Mutations of a helical minibinder against DNA polymerase III subunit tau

The target is DNA polymerase III subunit tau from Bacteria, possibly a single domain of it. Tau belongs to the clamp loader, the assembly that places the sliding clamp on DNA during replication.

Target sequence: MQKLLYNRRAGAVLSGLAAGGRFPHALLLEGPAGCGKKTAAALIAQERLCTGAPRPCGVCSGCIKVEKGVHPDVRFYTVPEGKKEFPVELARDIRQDAYIAPNEGACKVYIVDQAHTMNASAQNALLKIIEEPPAGVYFILLCENRAQMLPTILSRVVSVELETPSPDECAAALASLEPDVPEEQRRAAAAGAAGNIGQARALLKTAKPSKAAADARLLREALVFGDRYTALRILAAYDKDRAALGQTLALLREGFAQVALGRETDARFSNRVSPGQAVAAAQIVQTARLRAERNTGVPLLCACMVEQIKSTLG

The binder sits against a mostly helical surface in the later part of this chain. One side of the site carries D227, R228, Y229 and L232. The other combines a greasy patch, P299, L300, L301, A303 and C304, with R291 and T296 at its edge and E307 further along. The site therefore offers both nonpolar surface and charge. Structures and binding effects alike are computed here, not measured, and experiments could disagree; whether any of these designs really binds is unknown.

Starting binder sequence: QNESERKEYYKILKYLRDKLAKQKKLDEDEKEELREFIKALKKSDDSDDRFFRQILKMFEELLQ

Predicted complex (target, then binder):
Amino acid sequence: MQKLLYNRRAGAVLSGLAAGGRFPHALLLEGPAGCGKKTAAALIAQERLCTGAPRPCGVCSGCIKVEKGVHPDVRFYTVPEGKKEFPVELARDIRQDAYIAPNEGACKVYIVDQAHTMNASAQNALLKIIEEPPAGVYFILLCENRAQMLPTILSRVVSVELETPSPDECAAALASLEPDVPEEQRRAAAAGAAGNIGQARALLKTAKPSKAAADARLLREALVFGDRYTALRILAAYDKDRAALGQTLALLREGFAQVALGRETDARFSNRVSPGQAVAAAQIVQTARLRAERNTGVPLLCACMVEQIKSTLG
Amino acid sequence: QNESERKEYYKILKYLRDKLAKQKKLDEDEKEELREFIKALKKSDDSDDRFFRQILKMFEELLQ
């Protein structure tokens, strides 16, 4: 579980459990929506089903099938589309299926997404199988808030808490999850999702950059190579949407940060903007982002930011 | 071409100033932002432009 770069504390706990000689039959992964609970569950399944070394090896048939979501001995259950609760019928299906021998792996892994939405009947349906699991059966319950779980379930699981990753941690996790996507796109998606792995993966599934990402690129082009009018025209679309402005400015700041860190691949930018100028521009954008959360009028805020950046890039 | 873009920019600044002038009171955050904007305008390459200086003066009057 050293591969849990986005949650190093949780990764250390899970690695310790794997190394201890007897892996828990039931885990509870707790954390906010989109913090990477499903990714952590997949890594645990890989570890349990891996036939190589060190576990998980990432290259055996079992690890590859888990990564691609097609392993027959990994069963994923979630709230059905259009429903708000995990139905008791699915909990009963899990209980019945758990007695069937694995298809090809040494064990079976059940991932129960949104477990916190189970009512008492659904949780009690799972309780018997969690108390007396068949040999080689493992349960991974994913929840946002353990307070909604019955104490009888909580007493029988090992709990692991997950935090929302930083953008850098998210980008590192995407290198494992989306290796065929260029590193630059993974970094952009991680920044665009503010570290939320689920959202970052959704961004990568589109062939098109988000409006925020496209506008941030156009803004950086206008600020470095263009004129104030072009920059303000782009920003005018945000006059009544502070949240959307905040997202676009976060990406603009990240663009200048890449120049400052020497990671900018477009030589036009790195030839025109010194690292010192890039740091100053990023700070001006960050100040504008913070002021956008206050009662300052967006048109004045944007005009000020544009003028300050043009003066810095001078 | 650059002259046309400068004229459009000045039109935006004038519109912004007129909109701010219609506000009954600027709070301290708005005044702070306006002071920073004025400071940035004074550093502009356009600072010798007569029309630009007129717009700058109109923003300065909002603080009084």
């Amino acid at each position: 579980m050293q591969k849990l770069l986005y949650n190093r504390r949780a990764g250390a706990v899970l690695s310790g459990l794997a190394a201890g000689g007897r892996f828990p039959h039931a885990l509870l992964l707790e954390g906010p929506a989109g913090c990477g609970k499903k990714t952590a569950a997949a890594l645990i399944a890989q570890e349990r089903l891996c036939t190589g070394a060190p576990r998980p090896c990432g290259v055996c048939s079992g690890c590859i099938k888990v990564e691609k979501g097609v392993h027959p001995d990994v069963r994923f259950y979630t709230v059905p589309e259009g429903k708000k609760e995990f139905p008791v019928e699915l909990a009963r299906d899990i209980r019945q299926d758990a007695y069937i021998a694995p298809n090809e792996g040494a064990c079976k892994v059940y991932i129960v997404d949104q477990a916190h939405t189970m009512n008492a009947s659904a949780q009690n349906a799972l309780l018997k199988i969690i108390e007396e699991p068949p040999a080689g059966v493992y349960f991974i319950l994913l929840c946002e808030n353990r307070a909604q779980m019955l104490p009888t379930i909580l007493s029988r699981v090992v709990s692991v808490e997950l935090e929302t990753p930083s953008p850098d941690e998210c980008a590192a996790a995407l290198a494992s999850l989306e290796p065929d996507v260029p590193e630059e796109q993974r970094r952009a998606a991680a920044a665009g999702a503010a570290g939320n792995i689920g959202q970052a993966r959704a961004l990568l599934k589109t062939a098109k950059p988000s409006k925020a990402a496209a506008d941030a690129r156009l803004l950086r082009e206008a600020l470095v190579f263009g004129d104030r009018y072009t920059a303000l025209r782009i920003l005018a679309a945000y006059d009544k949407d502070r949240a959307a402005l905040g997202q676009t400015l976060a990406l603009l700041r990240e663009g200048f940060a890449q120049v400052a860190l020497g990671r900018e691949t477009d030589a036009r930018f790195s030839n025109r903007v010194s690292p010192g100028q890039a740091v100053a521009a990023a700070q001006i954008v960050q100040t504008a982002r913070l002021r956008a959360e206050r009662n300052t009028g967006v048109p004045l805020l944007c005009a000020c930011m544009v003028e300050q950046i043009k003066s810095t890039l001078g | 071409q650059n002259e046309s873009e400068r004229k459009e920019y000045y039109k935006i600044l004038k519109y912004l100033r007129d909109k701010l002038a219609k506000q009954k009171k600027l709070d301290e955050d708005e005044k702070e932002e306006l002071r920073e904007f004025i400071k940035a305008l004074k550093k502009s390459d356009d600072s010798d432009d007569r029309f630009f200086r007129q717009i700058l003066k109109m923003f300065e009057e909002l603080l009084q």

The starting binder is a minibinder of 64 residues, and its first two helices carry the modelled contacts. On helix 1, E8 and I12 rest on Y229, Y9 contacts R228 and L232 and hydrogen-bonds to E307, and L16 and L20 cover L300. E5 lies near D227, an unfavorable pairing of like charges. On helix 2, E32 and E33 form salt bridges with R291, L34 and F37 meet the greasy patch, and A40 and L41 lie against E307. S44, in the following loop, hydrogen-bonds to E307. This design is the first running best.

Trial 1 combines E8I, D29Y, E33L and E36R. When introduced into this binder, the four mutations together are predicted to impair binding to the target severely. In the running best, E8 touches Y229, E33 pairs with R291 while also covering T296, L300, L301 and C304, and D29 and E36 make only marginal contacts. The variant's complex is not predicted reliably, so its new contacts are unknown. A likely factor is charge: E33L removes an acid from R291, and E36R adds a positive charge nearby. The running best is unchanged.

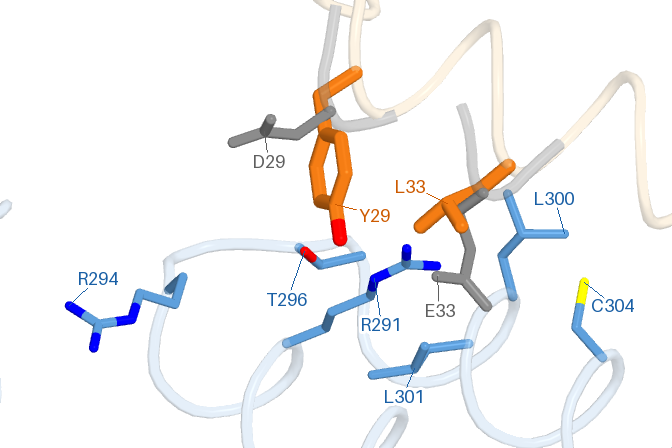
Close-up of E33L and D29Y near target residues R291, R294, T296, L300, L301 and C304, with the old side chains gray, the new ones orange and the target's residues blue. Throughout, dashed lines are the polar contacts of just the one model drawn; the text follows the consensus of the predictions, so the two can differ.

Trial 2 combines E8P, E33D, F37A and A40Q. As a variant of the running best, this combination is predicted to be a much weaker binder of the target. F37 lies on L300, A303 and C304 before the change, and A40 on E307; the model gives no dependable placement afterwards. F37A strips an aromatic ring from a nonpolar patch, and proline at position 8 is poorly suited to a helix, so either may contribute. The combination does not separate them, and it is not carried forward.

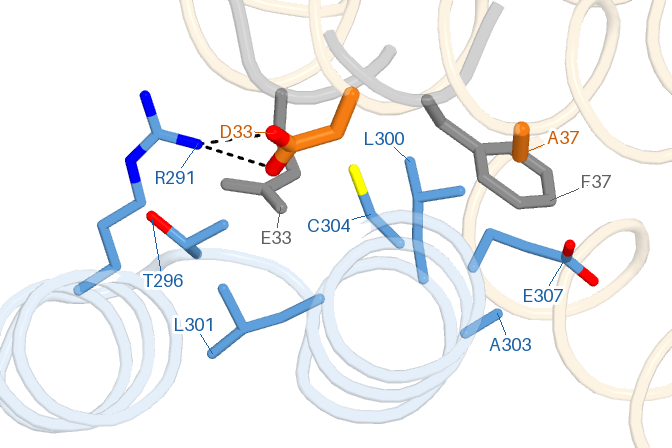
Close-up of E33D and F37A with target residues R291, T296, L300, L301, A303, C304 and E307.

Trial 3 combines E8Y, L20P, F37W and L41K. The model says these mutations greatly weaken the interface with the target. L20 covers L300 and L41 lies against E307 in the running best, but the variant's own contacts cannot be read with confidence. L20P is a plausible cause, since proline tends to break a helix. The lysine at position 41 would bring a charge opposite to that of E307, yet any benefit from it is not visible in the result. The earlier design stays in place.

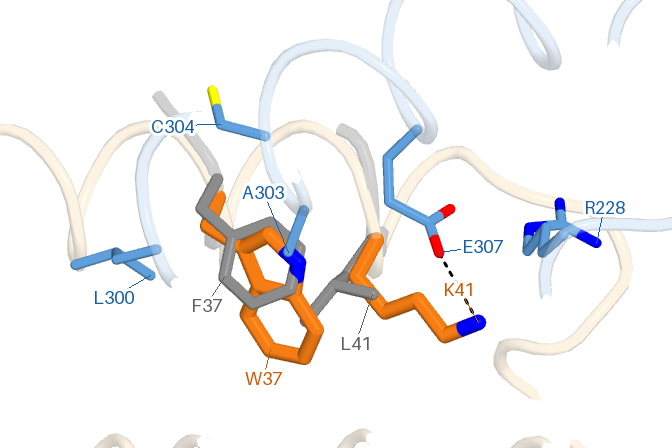
Close-up of F37W and L41K with target residues R228, L300, A303, C304 and E307.

Trial 4 combines E5P and A40G. When introduced into this binder, the pair is predicted to impair binding to the target severely. E5P removes the acid that sits uncomfortably beside D227, and A40G removes the small methyl group facing E307. No trustworthy pose remains to show what replaces them. Proline and glycine both suit helices poorly, which may outweigh any relief of repulsion at D227. The running best is kept.

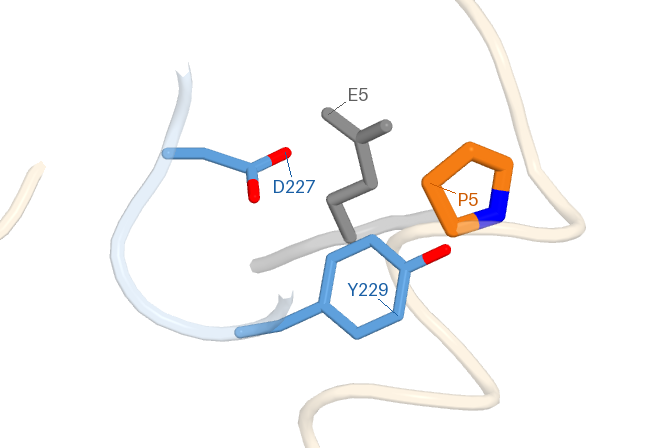
Close-up of E5P with target residues D227 and Y229.

Trial 5 makes one change, L16V. As a variant of the running best, L16V is predicted to be a much weaker binder of the target. L16 rests on P299 and L300 from helix 1, and the valine variant is not placed confidently. Valine keeps the nonpolar character but is smaller, so it may cover this patch less well in the present background. Here the loss belongs to a single mutation, and leucine stays.

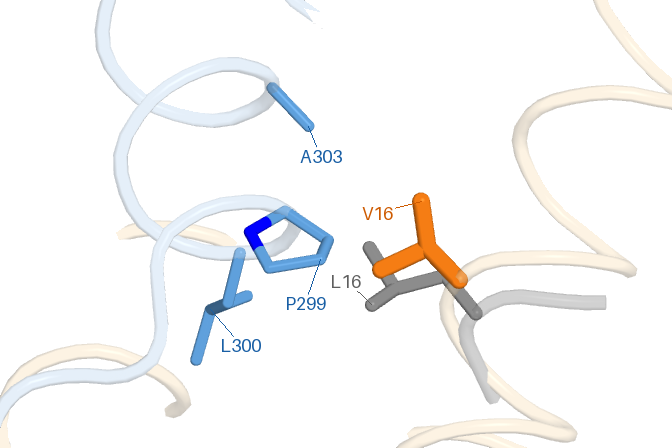
Close-up of L16V with target residues P299, L300 and A303.

Trial 6 combines A40F and L41V. The model says the two mutations greatly weaken the interface with the target. Both original residues lie against E307, and the prediction does not settle on a reliable arrangement for their replacements. Phenylalanine is far bulkier than alanine and may not fit where helix 2 runs close to the target, although L41V could also contribute. The pair is set aside.

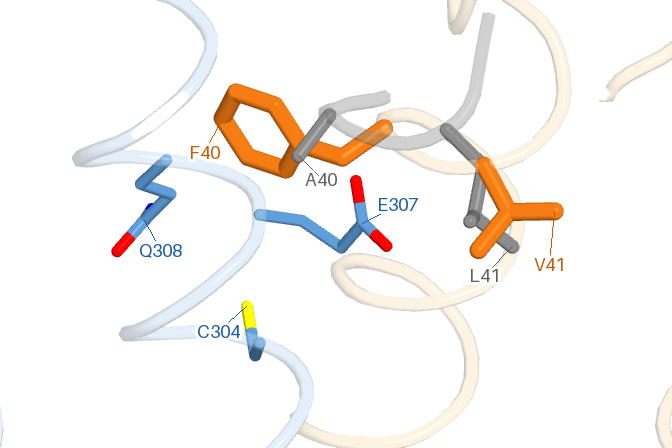
Close-up of A40F and L41V with target residues C304, E307 and Q308.

Trial 7 makes one change, D45K, in the loop after helix 2. When introduced into this binder, D45K is predicted to improve binding to the target. D45 has no steady partner on the target, whereas K45 hydrogen-bonds to the backbone of G314 and rests against that residue. The neighboring D46 also gains a salt bridge with R228. The longer side chain probably helps by reaching a part of the target that aspartate leaves untouched. D45K is carried forward, in the new running best.

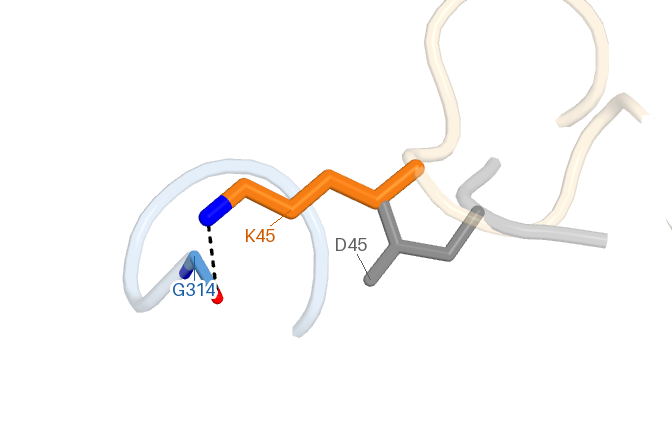
Close-up of D45K with target residue G314.

Trial 8 combines K19Q and E36D. As a variant of the running best, the pair is predicted to be a stronger binder of the target. Position 19 has no steady target contact before or after. E36 only grazes C304 and Q308, but D36 forms a salt bridge with R291. K45 no longer rests against G314, a small loss. The new pairing of opposite charges at R291 is the likeliest gain, though K19Q is not tested apart from it. Both mutations are carried forward.

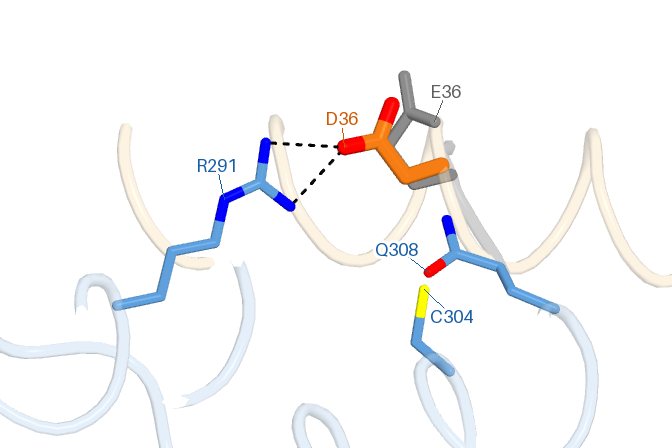
Close-up of E36D with target residues R291, C304 and Q308.

Trial 9 combines Y9F and F37T. The model says this pair greatly weakens the interface with the target. Y9 covers R228 and L232 and hydrogen-bonds to E307, while F37 lies on L300, A303, C304 and E307. The variant has no dependable pose. Y9F removes the hydroxyl needed for the bond to E307, and F37T exchanges a large aromatic ring for a small polar side chain; either loss could matter. The running best remains.

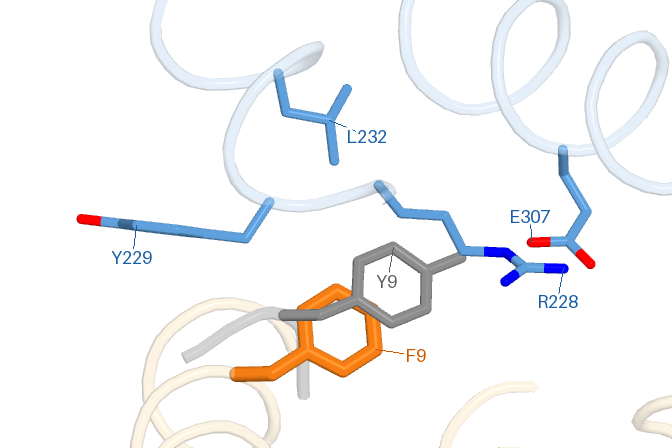
Close-up of Y9F, with the variant laid onto the earlier design's pose, and target residues R228, Y229, L232 and E307.

Trial 10 combines E33T and K43N. When introduced into this binder, the two mutations are predicted to improve binding to the target. T33 still covers R291, T296, L300, L301 and C304, but its salt bridge with R291 becomes a hydrogen bond. E30 gains contact with T296, while E32 loses its salt bridge with R291 and F37 its contact with L300. Position 43 only brushes S311 either way. With D36 already pairing with R291, a small, uncharged side chain may suit position 33 better than another acid. Both mutations join the running best.

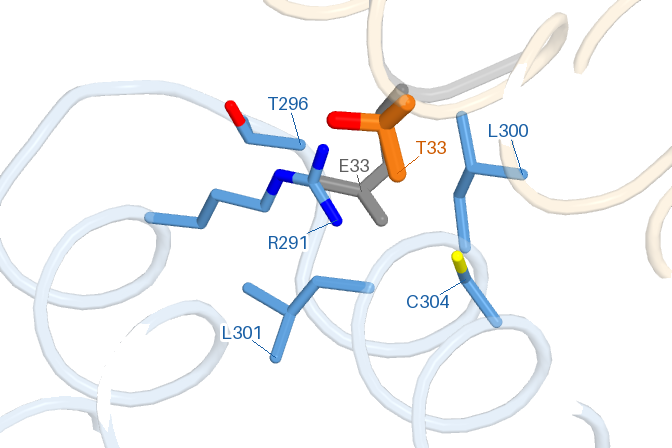
Close-up of E33T with target residues R291, T296, L300, L301 and C304.

Trial 11 combines E5D, E30N, F37L and F51N. As a variant of the running best, the combination is predicted to be about as effective a binder of the target. D5 remains near D227 but now also touches Y229. N30 hydrogen-bonds to the backbone of N295 and G297, and D29 gains bonds in the same loop. L37 keeps A303 and C304 but loses E307, and position 51 has no steady contact. The added polar contacts bring no predicted gain overall, perhaps because the smaller leucine offsets them. None of the four is adopted.

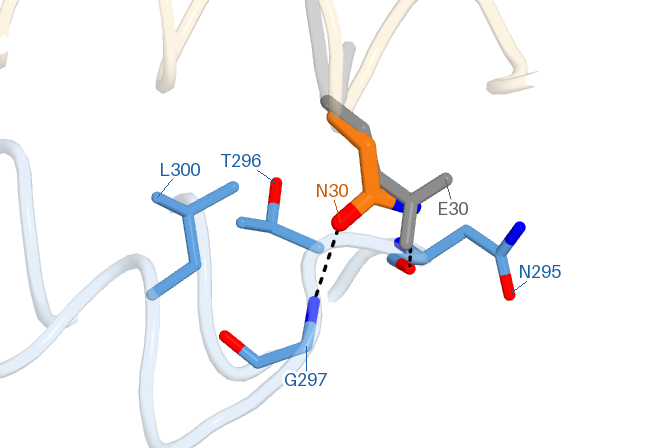
Close-up of E30N with target residues N295, T296, G297 and L300.

Trial 12 combines E8M and L16V. The model says the pair leaves the interface with the target about as strong as before. M8 still rests on Y229 and V16 still covers P299 and L300, while T33 loses contact with L301. Both replacements are nonpolar, which may be why these contacts survive. L16V is thus tolerated here, beside E8M and in a changed background, unlike in its solo test. The running best is unchanged.

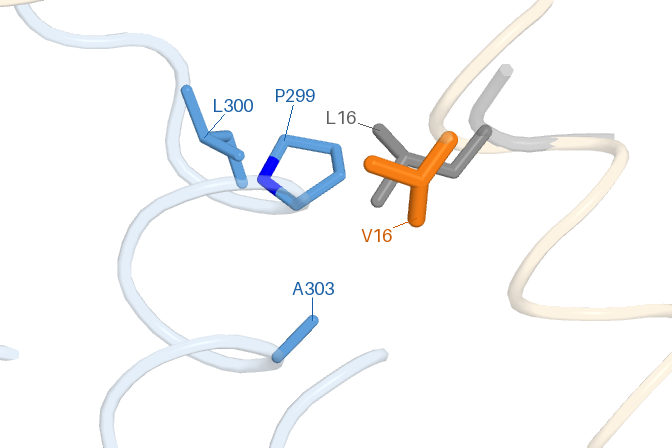
Close-up of L16V with target residues P299, L300 and A303.

Trial 13 combines E32Q and A40Y. When introduced into this binder, the pair is predicted to impair binding to the target severely. E32 only grazes R291, and Q32 has no steady contact. Y40 gains C304 and a hydrogen bond to Q308 but gives up E307. Elsewhere, D29 loses its salt bridge with R294, E30 its contact with T296 and T33 its contact with R291, while F37 regains L300. The bulk of tyrosine may disturb the surrounding fit at a cost greater than its new bond repays. The pair is rejected.

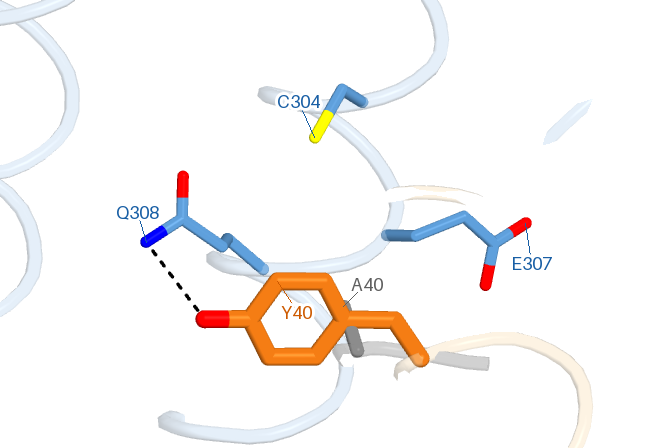
Close-up of A40Y with target residues C304, E307 and Q308.

Trial 14 combines D29T, D36W, S44K and D46Q. As a variant of the running best, this combination is predicted to be a much weaker binder of the target. The running best has salt bridges from D29 to R294, D36 to R291 and D46 to R228, and S44 hydrogen-bonds to R228. The variant's pose is too uncertain to interpret. Three acids facing arginines disappear and a lysine arrives near R228, so lost charge pairing is a reasonable explanation for the group. The running best stands.

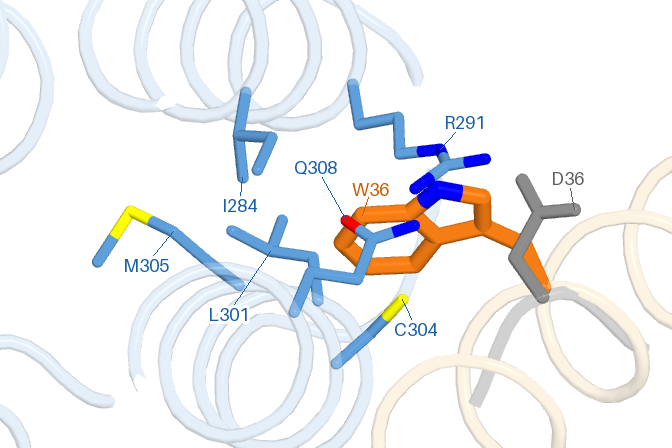
Close-up of D36W, with the variant laid onto the earlier design's pose, and target residues I284, R291, L301, C304, M305 and Q308.

Trial 15 combines S4Y, E8M, E30D and S47A. The model says these mutations strengthen the interface with the target. Y4 brushes Y229, M8 keeps its contact there, and E5 now reaches it too. D30 gives up T296 but hydrogen-bonds to the backbone of G297, while D29 contacts N295 and bonds to its backbone. Position 47 touches nothing steadily. The extra polar contacts with the 295–297 loop may help, but the four mutations are not separated. All are carried forward.

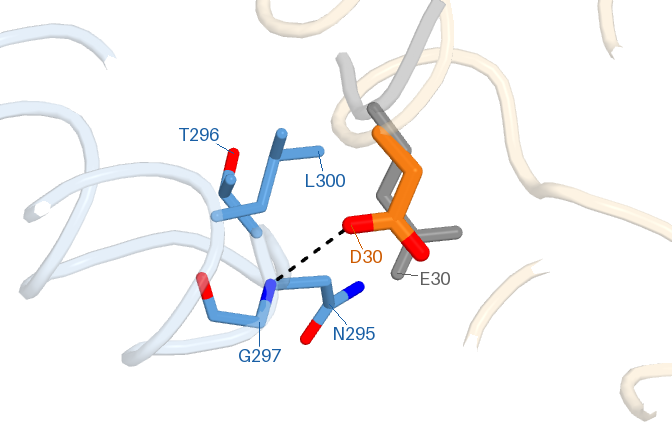
Close-up of E30D with target residues N295, T296, G297 and L300.

Trial 16 combines Y10L and L16V. When introduced into this binder, the pair is predicted to have almost no effect on binding to the target. Position 10 has no steady contact in either form, and V16 again covers P299 and L300. Y15 gains P299, D29 gains T296 and D30 gains L300, but E5 loses Y229, and L34 and F37 both lose L300. These gains and losses may roughly cancel. The running best is not replaced.

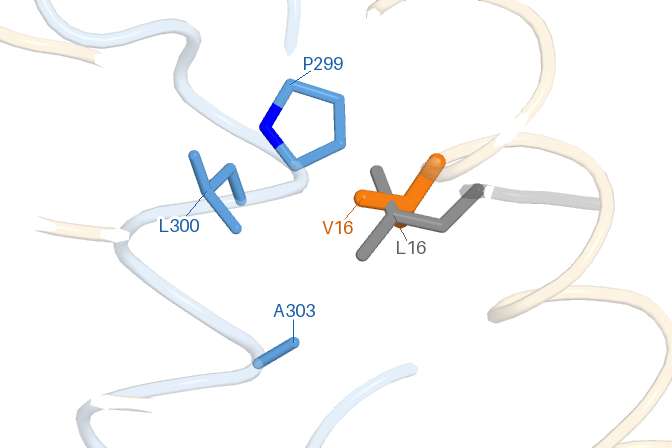
Close-up of L16V with target residues P299, L300 and A303.

The overall best is therefore the design reached with S4Y, E8M, E30D and S47A, which also carries K19Q, E33T, E36D, K43N and D45K. It is predicted to be a far stronger binder than the starting design.

Final binder sequence: QNEYERKMYYKILKYLRDQLAKQKKLDEDDKETLRDFIKALKNSKDADDRFFRQILKMFEELLQ

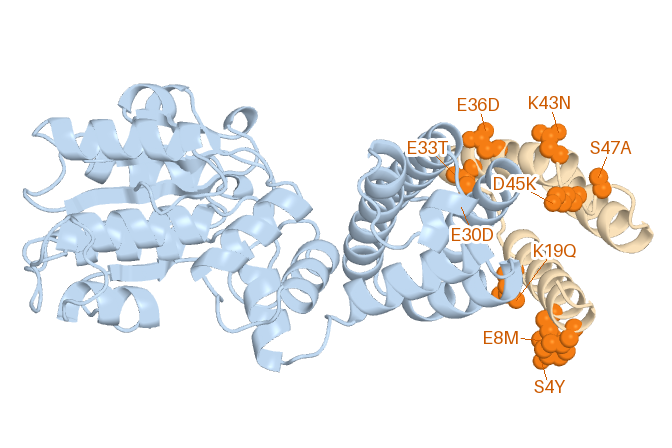
The whole final complex, with the target pale blue, the binder pale orange and the side chains that differ from the start shown as orange spheres.

Taken together, the predictions favor a binder that covers the nonpolar patch and answers the charges around it. I12, L16, L20, L34 and F37 supply the nonpolar cover. F37 is best kept large and nonpolar: leucine appears in a neutral combination, whereas alanine, threonine and tryptophan appear only in losing ones. L16 is the safer choice at its position, although valine is tolerated in later backgrounds. Y9 combines an aromatic ring with a hydrogen bond to E307, and methionine at position 8 suits Y229.

Around R291, R294 and R228, the predictions favor acids at positions 36, 29 and 46 respectively. Threonine suits position 33 once D36 is present, and a short polar side chain at position 30 can reach the loop around G297. K45, the clearest single gain, reaches G314. Position 40 appears to want alanine, since glycine, glutamine, phenylalanine and tyrosine all occur in losing combinations, though none is tested alone. Proline within helix 1 is best avoided, as is replacing the acids that face arginines. E5 remains close to D227, a like-charge pairing that these trials leave unresolved.